Substitutions in a minibinder against a Radiobacillus oxidoreductase

The site on this NAD(P)-dependent oxidoreductase from Radiobacillus posed a mixed chemical problem. Acidic side chains lay among aromatic and aliphatic ones, beside a strand with backbone groups available for pairing. A binder had to cover the nonpolar surface while accommodating charges that are costly to strip of water.

Target sequence: MIVIHNCFHWIGYHLIQKFLEEGYEVTGCDSIQSEKKENLHMFVGRNSHFEFVDTLPENRIADNDVIYIDVQSNLLSIQNQQNDTHTINIPMLFGPFMDRDKDGFYEKENYISFDSETFQEEAIWIDDYMEVLWSILMDNPSSKDWVVKPFSKSVRQEEDEDNVLYIRQTEPTANRLKQLEEHYQTFANIY

Starting binder, 64 residues: LSEEEEMRSLRAVEVKTVEGGYEVRYEIRGVEVVKFAKNKEELDKILDDLLEKLEKYMEKLEKR

Predicted structure:
Amino acid sequence: MIVIHNCFHWIGYHLIQKFLEEGYEVTGCDSIQSEKKENLHMFVGRNSHFEFVDTLPENRIADNDVIYIDVQSNLLSIQNQQNDTHTINIPMLFGPFMDRDKDGFYEKENYISFDSETFQEEAIWIDDYMEVLWSILMDNPSSKDWVVKPFSKSVRQEEDEDNVLYIRQTEPTANRLKQLEEHYQTFANIY
Amino acid sequence: LSEEEEMRSLRAVEVKTVEGGYEVRYEIRGVEVVKFAKNKEELDKILDDLLEKLEKYMEKLEKR
């Protein structure tokens, strides 16, 4: 069973979909204060394996069958099945329902254009991140913090700790951006 | 991915001597990842982790 706080943050939405696709029961909690979150709630609410709650269950101690995930602005806070707490960073991600405008998005206070060298070199497609995240959460649970980075022109991080993974995306960023633009055109009123 | 492509992916674990240590390339669920090891002890830990993941994968195939 998976419990997700801030579950209708756009990354939380992808977490819901990923765990449902893998056959898990998912409980989500969020403050639904936008039309976007209302629409995301309606999309997942048709799945009988998803339950939305206004407040998290009072039993906050994980048991052998429960993983708790808190979606924050730049990291995931994880309480695993052994009741250990750790974090996994959120790199520069892009994908369906990301917070964006026509030409780019804000990362904190900085505007990042989809045409920028920064985006082209650093962005990671949401599905690639979800596959690696799945492995970190399910294949080898750990109490250690993980850092996921793009494998780009920066040659290596010589000061990296053991818990750093570099992702090379499955497809070029331009191909994924074209896919995202098609999605954006189809669902623009929900973004 | 076919089973044949998955087996080739497992065989595609690459270890490369680089400045300052070793570079290990492998796949997670179709996504290529890279880890860096500063020395042989770290490299051995990475390879041990990969062997453990391979064992889990083989068990999954047997249960199908």
């Amino acid at each position: 069973m998976i419990v997700i706080h801030n579950c209708f943050h756009w990354i939380g939405y992808h977490l819901i979909q990923k765990f449902l696709e893998e056959g898990y029961e998912v409980t989500g909690c969020d403050s639904i204060q936008s039309e976007k979150k209302e629409n995301l709630h309606m999309f997942v609410g048709r799945n009988s394996h998803f339950e939305f709650v206004d407040t998290l269950p009072e039993n906050r101690i994980a048991d052998n069958d429960v993983i708790y995930i808190d979606v924050q602005s730049n990291l995931l806070s994880i309480q695993n099945q052994q009741n250990d707490t750790h974090t996994i960073n959120i790199p520069m991600l892009f994908g369906p329902f990301m917070d964006r405008d026509k030409d780019g998005f804000y990362e904190k206070e900085n505007y990042i254009s989809f045409d920028s060298e920064t985006f082209q070199e650093e962005a990671i497609w949401i599905d690639d991140y979800m596959e690696v995240l799945w492995s970190i959460l399910m294949d080898n649970p750990s109490s250690k913090d993980w850092v996921v980075k793009p494998f780009s022109k920066s040659v290596r991080q010589e000061e990296d700790e053991d818990n750093v993974l570099y992702i090379r995306q499955t497809e070029p960023t331009a191909n994924r951006l074209k896919q995202l633009e098609e999605h954006y055109q189809t669902f623009a009123n929900i973004y | 991915l076919s089973e044949e492509e998955e087996m080739r992916s497992l065989r595609a674990v690459e270890v490369k001597t680089v400045e300052g240590g070793y570079e290990v390339r492998y796949e997670i669920r179709g996504v290529e990842v890279v880890k860096f090891a500063k020395n042989k002890e770290e490299l051995d830990k990475i390879l041990d982790d990969l062997l453990e993941k391979l064992e889990k994968y083989m068990e999954k195939l047997e249960k199908r």

All structures and effects described here came from computation, and none was measured by experiment. Each round altered the parent, meaning the best design up to that point. At the start, the binder's third strand paired with the target through backbone hydrogen bonds, from binder E32 to target R168 and from binder V34 to target Y166.

Round 1 combined I28V, V34K and K56Y. For this variant, we expected weaker binding than the parent's. No reliable bound arrangement emerged. In the parent, binder I28 had rested on target S135, V34 had touched target F151, and K56 had grazed target D139. Putting a charge against the F151 ring may have been costly, but the three changes could not be separated.

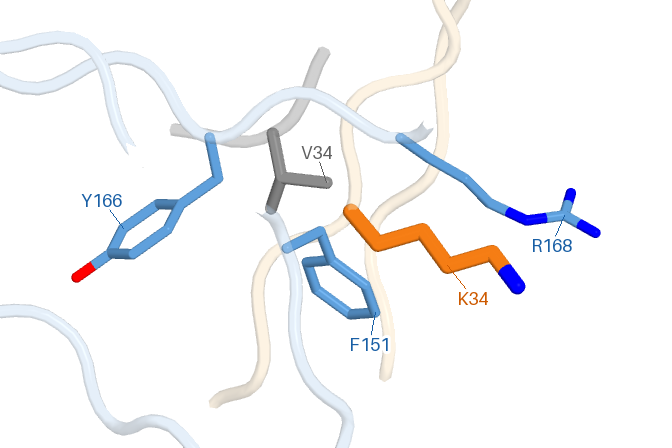
V34K is shown near target F151, Y166 and R168, with the old side chain gray, the new one orange and target residues blue. Throughout, dashed lines are the polar contacts of just the one model drawn; a bond that most other predictions lack is treated as absent in the text.

Round 2 introduced T17D, I28E and R29K. In silico, these lowered affinity, and the binder could not be placed with confidence. Binder T17 had made no lasting contact, whereas loop residue R29 had formed salt bridges with target E22 and E131 and leaned against W134. Lysine kept the charge but lacked arginine's flat guanidinium group, and I28E brought an acid near target E131. Either could have contributed.

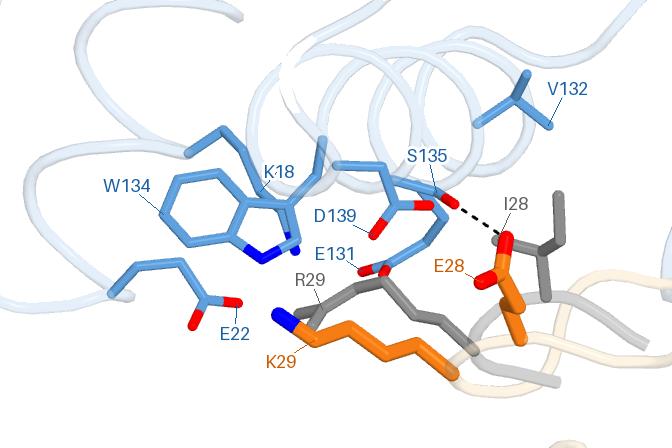
R29K and I28E are shown with target E22, E131, W134 and S135.

Round 3 tested V31A, and the predicted call was worse. Binder V31, on the third strand, had nestled among target D128, E131, V132 and T170. With alanine there, the model found no dependable placement, suggesting that valine's two methyl groups filled space needed to seat the strand.

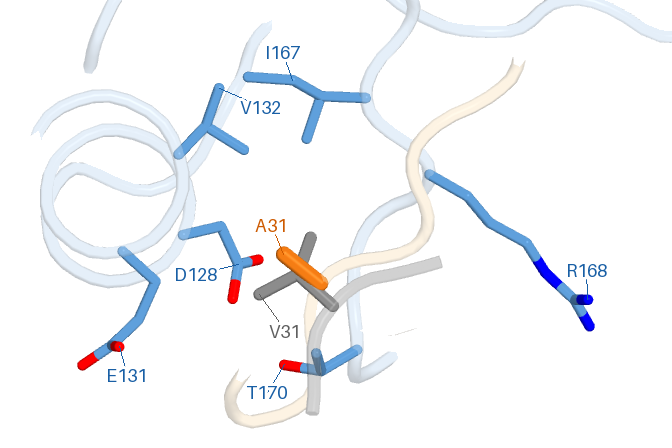
V31A is shown among target D128, E131, V132 and T170.

Round 4 brought V18A, I28V and E32N together. Against the target, this form was predicted to perform worse than the parent. Its position was again uncertain. Binder V18 had been out of regular contact, but I28 had touched target S135 and E32 had lain along target R168. Shortening both interface side chains and removing a charge complementary to R168 were plausible causes, though neither was isolated.

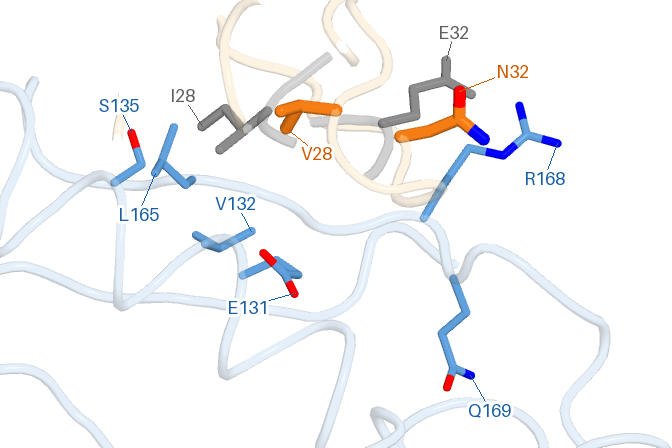
E32N and I28V are overlaid on the earlier design's pose, near target S135 and R168.

Round 5 made E42R, and affinity was estimated to be higher than the parent's. Binder E42, in the second helix, had placed a negative charge near target D162. Arginine formed salt bridges with target D160 and D162 and a hydrogen bond to the D160 backbone, while binder F36 and K38 also reached D160. Turning repulsion into attraction at this acidic loop probably explained the gain. E42R was carried forward.

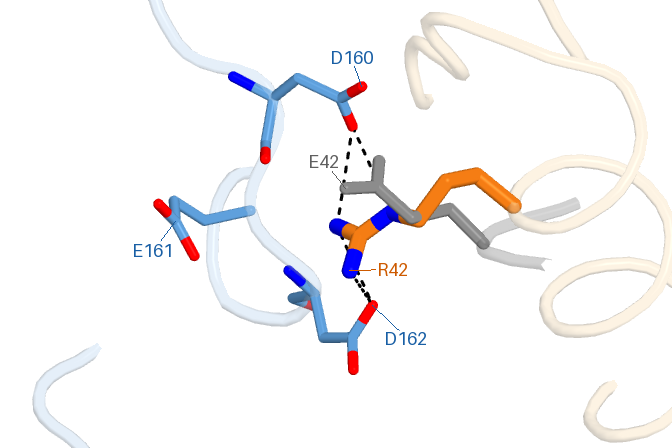
E42R is shown beside target D160, E161 and D162.

For the V18I variant in round 6, we expected binding on par with the parent's. Neither side chain at this binder loop position consistently reached the target. Elsewhere, binder K35 gained a hydrogen bond to the target V164 backbone and binder K45 left target D162. The parent was retained.

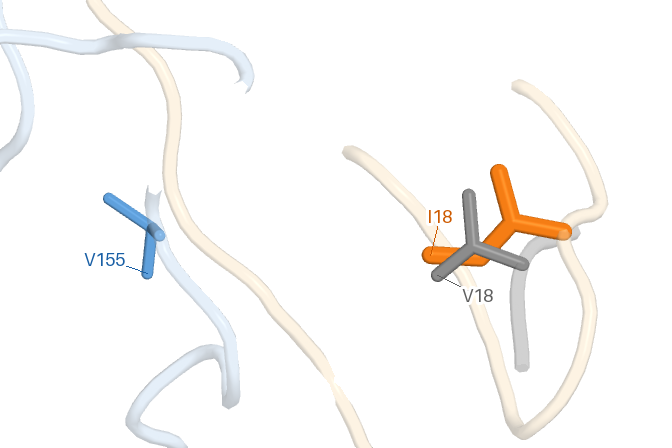
V18I is shown with target V155.

Round 7 tried K35R, which in silico raised affinity. Binder K35, on the third strand, had touched target L165 and hydrogen-bonded to the backbone of D162. Arginine preserved both interactions and also lay against target W146, a contact that may have suited its longer, planar end. Several other contacts shifted, including a new one between binder F36 and target Y166. K35R joined the parent.

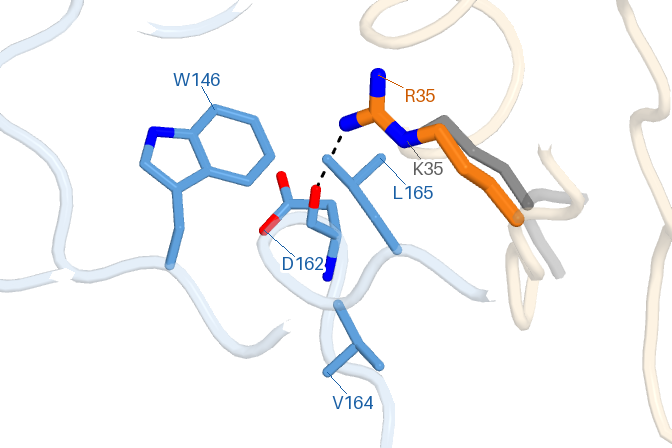
K35R is shown with target W146, D162 and L165.

Round 8 tested K53L, and the computed call was better. Binder K53, in the second helix, had hydrogen-bonded to target S135 and touched N140. Leucine gave up those bonds and settled against target D139 and N140, and binder Y57 gained contact with D139. A compact nonpolar group apparently fitted here better than a charge that needed solvation, despite the nearby acid. K53L was kept.

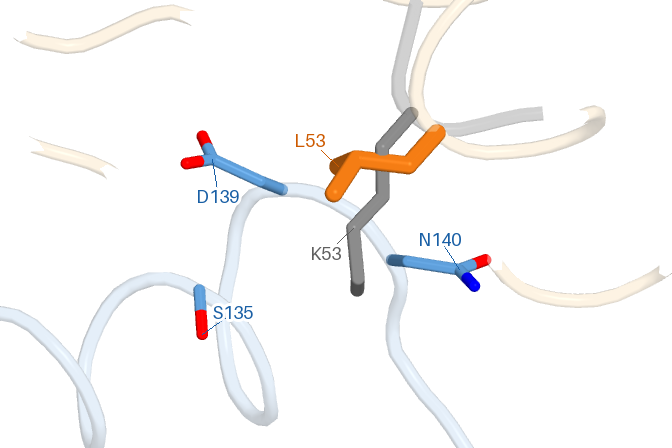
K53L is shown near target S135, D139 and N140.

Round 9 combined E32Y, K38P and K56H, a form modelled to perform worse against the target than the parent. At binder position 32, tyrosine kept the backbone pairing and reached target F151, but forfeited the salt bridge that E32 now made with target R168. P38 lost the lysine's contact with target D160, while H56 touched target M138 and bonded to its backbone. The binder also shifted, and its R29 lost contact with target W134 and D139. The losses seemed to outweigh the gains, with no single substitution identifiable as the cause.

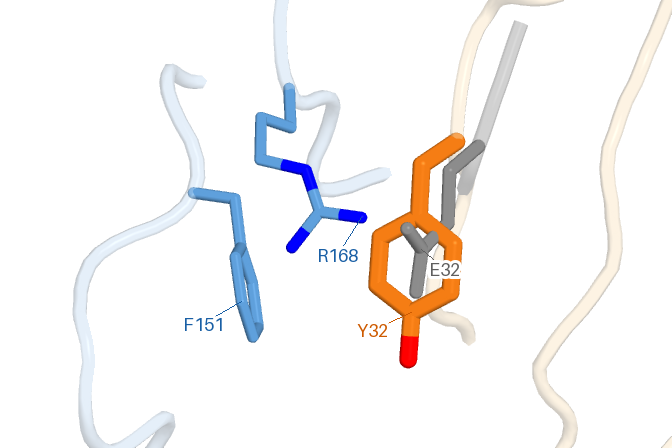
E32Y is shown beside target F151 and R168.

In round 10, the affinity of the E19I, E23I and K56R variant was estimated to be lower than the parent's. Binder E19 had made a backbone hydrogen bond with target Q157, which disappeared, and position 23 had no persistent contact either way. R56 pressed against target D139 and P141, which lysine had only brushed, but binder Y57 lost its hydrogen bond and contact with D139. Arginine may have displaced a useful neighbor, although it was not tested alone.

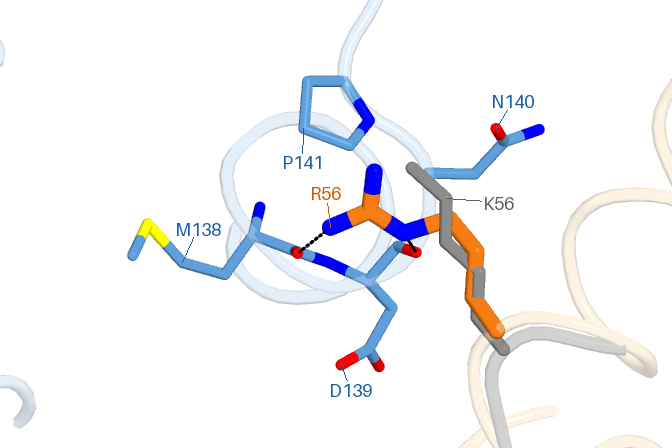
K56R is shown with target M138, D139, N140 and P141.

For I28F in round 11, we expected binding to match the parent's. Binder I28, on the second strand, was by then only skimming target S135, whereas phenylalanine lay against both W134 and S135. However, binder R29 lost its salt bridge to target D139, and binder D49 and E52 came near that same acid. These costs may have cancelled the added contact, and the parent stayed unchanged.

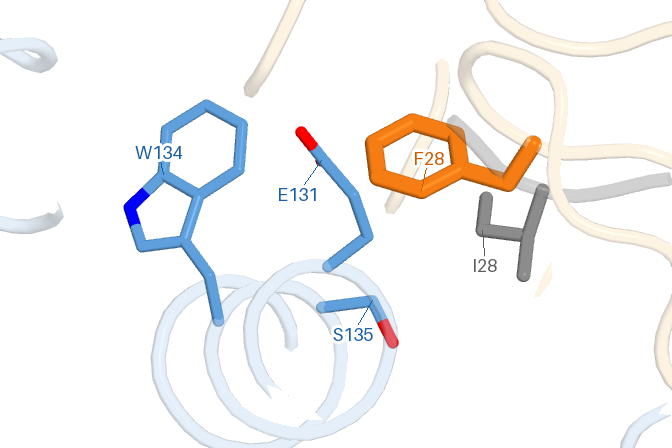
I28F is shown near target E131, W134 and S135.

Round 12 combined I28F with V34I and K60Y, and in silico the set raised affinity. The binder shifted, with F28 covering target E131, W134 and S135. I34 kept the strand pairing and target F151 contact while adding side-chain contact with Y166. In the second helix, position 60 traded a salt bridge with target D139 for ring contacts with W134 and M138 and hydrogen bonds to E22. Binder L53 also reached target S135 and M138. Broader coverage of the nonpolar helical surface was a likely explanation. Since I28F alone had been neutral, the gain seemed to need one or both of its companions. All three were carried forward.

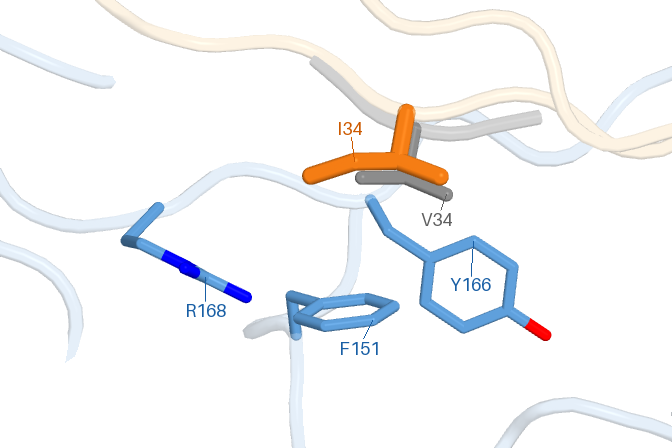
V34I is shown with target F151, Y166 and R168.

Round 13 tested R8I, and the predicted call was no difference. This binder loop position made no sustained contact with either side chain, so losing the charge apparently mattered little. It was not adopted.

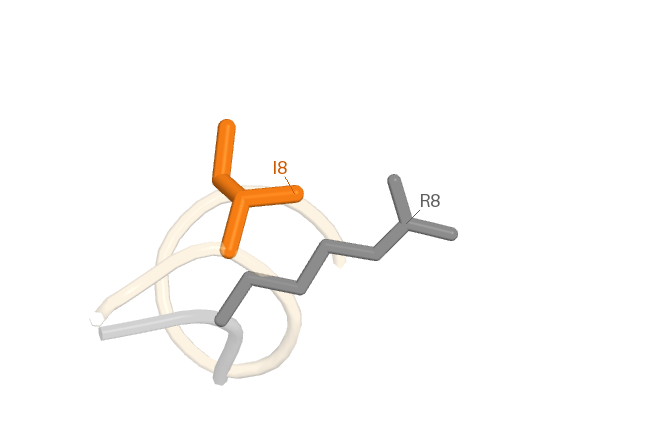
R8I is shown with no target residue close enough to be drawn.

In round 14, the F28E form was predicted to perform far worse against the target than the parent. Glutamate retained only target S135 from the ring's three contacts, and binder L53 lost its hold on S135 and its backbone hydrogen bond to target D139. Because isoleucine and phenylalanine had earlier been comparable, the penalty probably reflected both lost nonpolar bulk and a carboxylate placed near target E131 and W134.

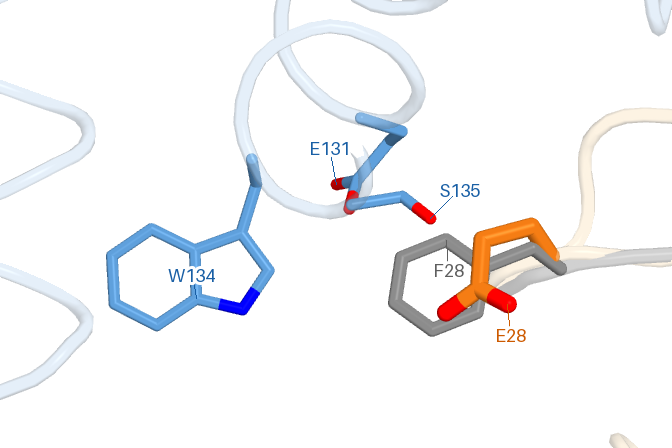
F28E is shown beside target E131, W134 and S135.

Round 15 made V33I, with affinity estimated to be close to the parent's. This third-strand binder residue kept its contact with target L165 and added V132. The contacts did not explain why the extra methylene brought no benefit. Valine remained.

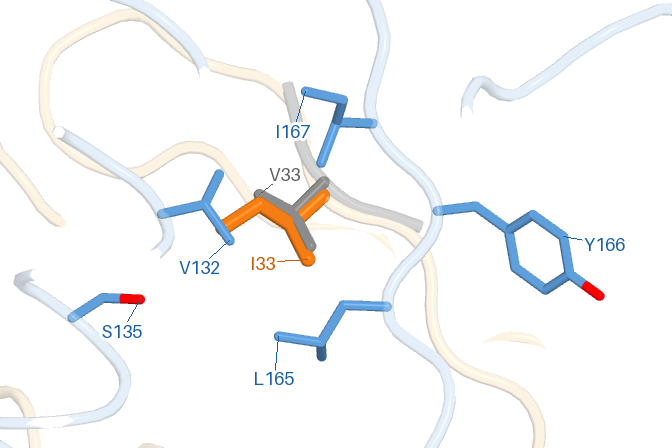
V33I is shown with target V132 and L165.

For the R35Y variant in round 16, we expected weaker binding than the parent's. Tyrosine still touched target W146 and L165, but lost the hydrogen bond to the D162 backbone. Lysine had made that bond without reaching W146, so arginine probably outdid both by supplying the two together, along with a positive charge near the acidic loop.

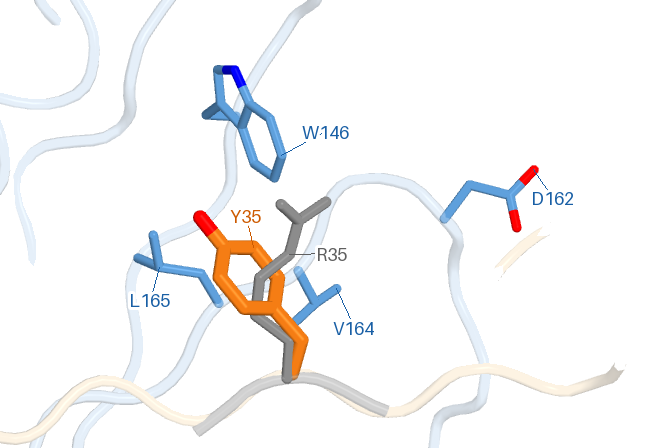
R35Y is shown with target W146, D162 and L165.

Round 17 tried K38Q, which in silico left affinity essentially unaltered. Lysine in this binder loop had grazed target E161, and glutamine grazed D160. Such marginal contact probably made the charge dispensable. The parent was retained.

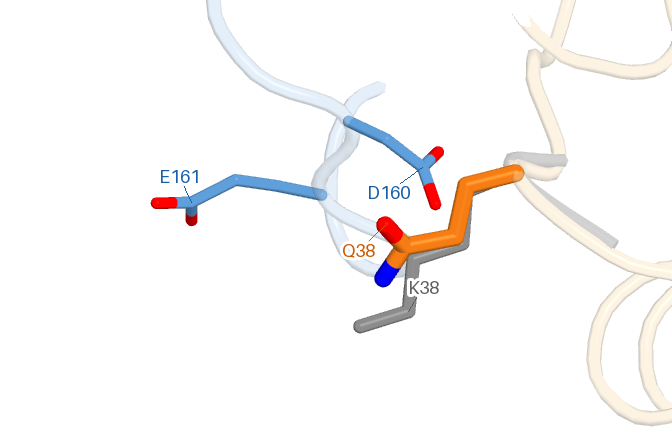
K38Q is shown near target D160 and E161.

Round 18 tested E52R, and the computed call was no difference. Binder E52, in the second helix, had scarcely reached target D139. Arginine formed a salt bridge with it, but neighboring L53 lost its D139 contact and backbone hydrogen bond. One interaction appeared to replace another, and the substitution was not kept.

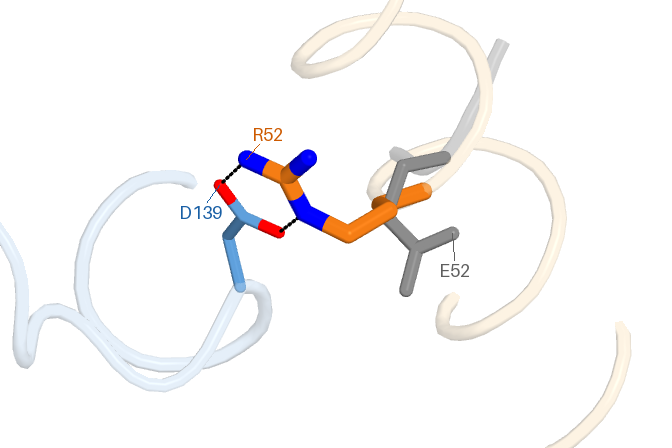
E52R is shown beside target D139.

The best design overall came from round 12 and carried I28F, V34I, K35R, E42R, K53L and K60Y. It was predicted to bind far better than the starting design, with a confidently modelled interface.

Final binder: LSEEEEMRSLRAVEVKTVEGGYEVRYEFRGVEVIRFAKNKERLDKILDDLLELLEKYMEYLEKR

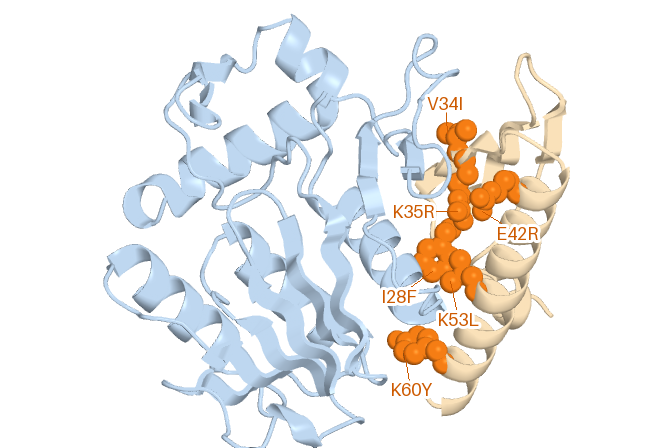
The whole final complex is shown with the target pale blue, the binder pale orange and the side chains that differ from the start as orange spheres.

The predictions favored a binder whose third strand paired with target Y166 and R168, with valine filling the space at binder position 31, a branched nonpolar residue at 34 against target F151, and glutamate at 32 facing target R168. Toward the acidic loop around target D162, they favored arginine at binder positions 35 and 42. Over target W134, S135 and M138, they favored nonpolar bulk at binder 28 and leucine at 53, with tyrosine at 60 supported only as part of a combination. Binder R29 bridged target E22 and E131 in both the starting and final models, though its own contribution was never isolated.

The changes to avoid, by these predictions, were an acid at binder 28 or 42, shrinking 31 to alanine, and giving up the hydrogen bond from 35. Changes at peripheral positions 8, 18 and 38 offered little, as did a new salt bridge that came at the cost of a neighbor's contacts.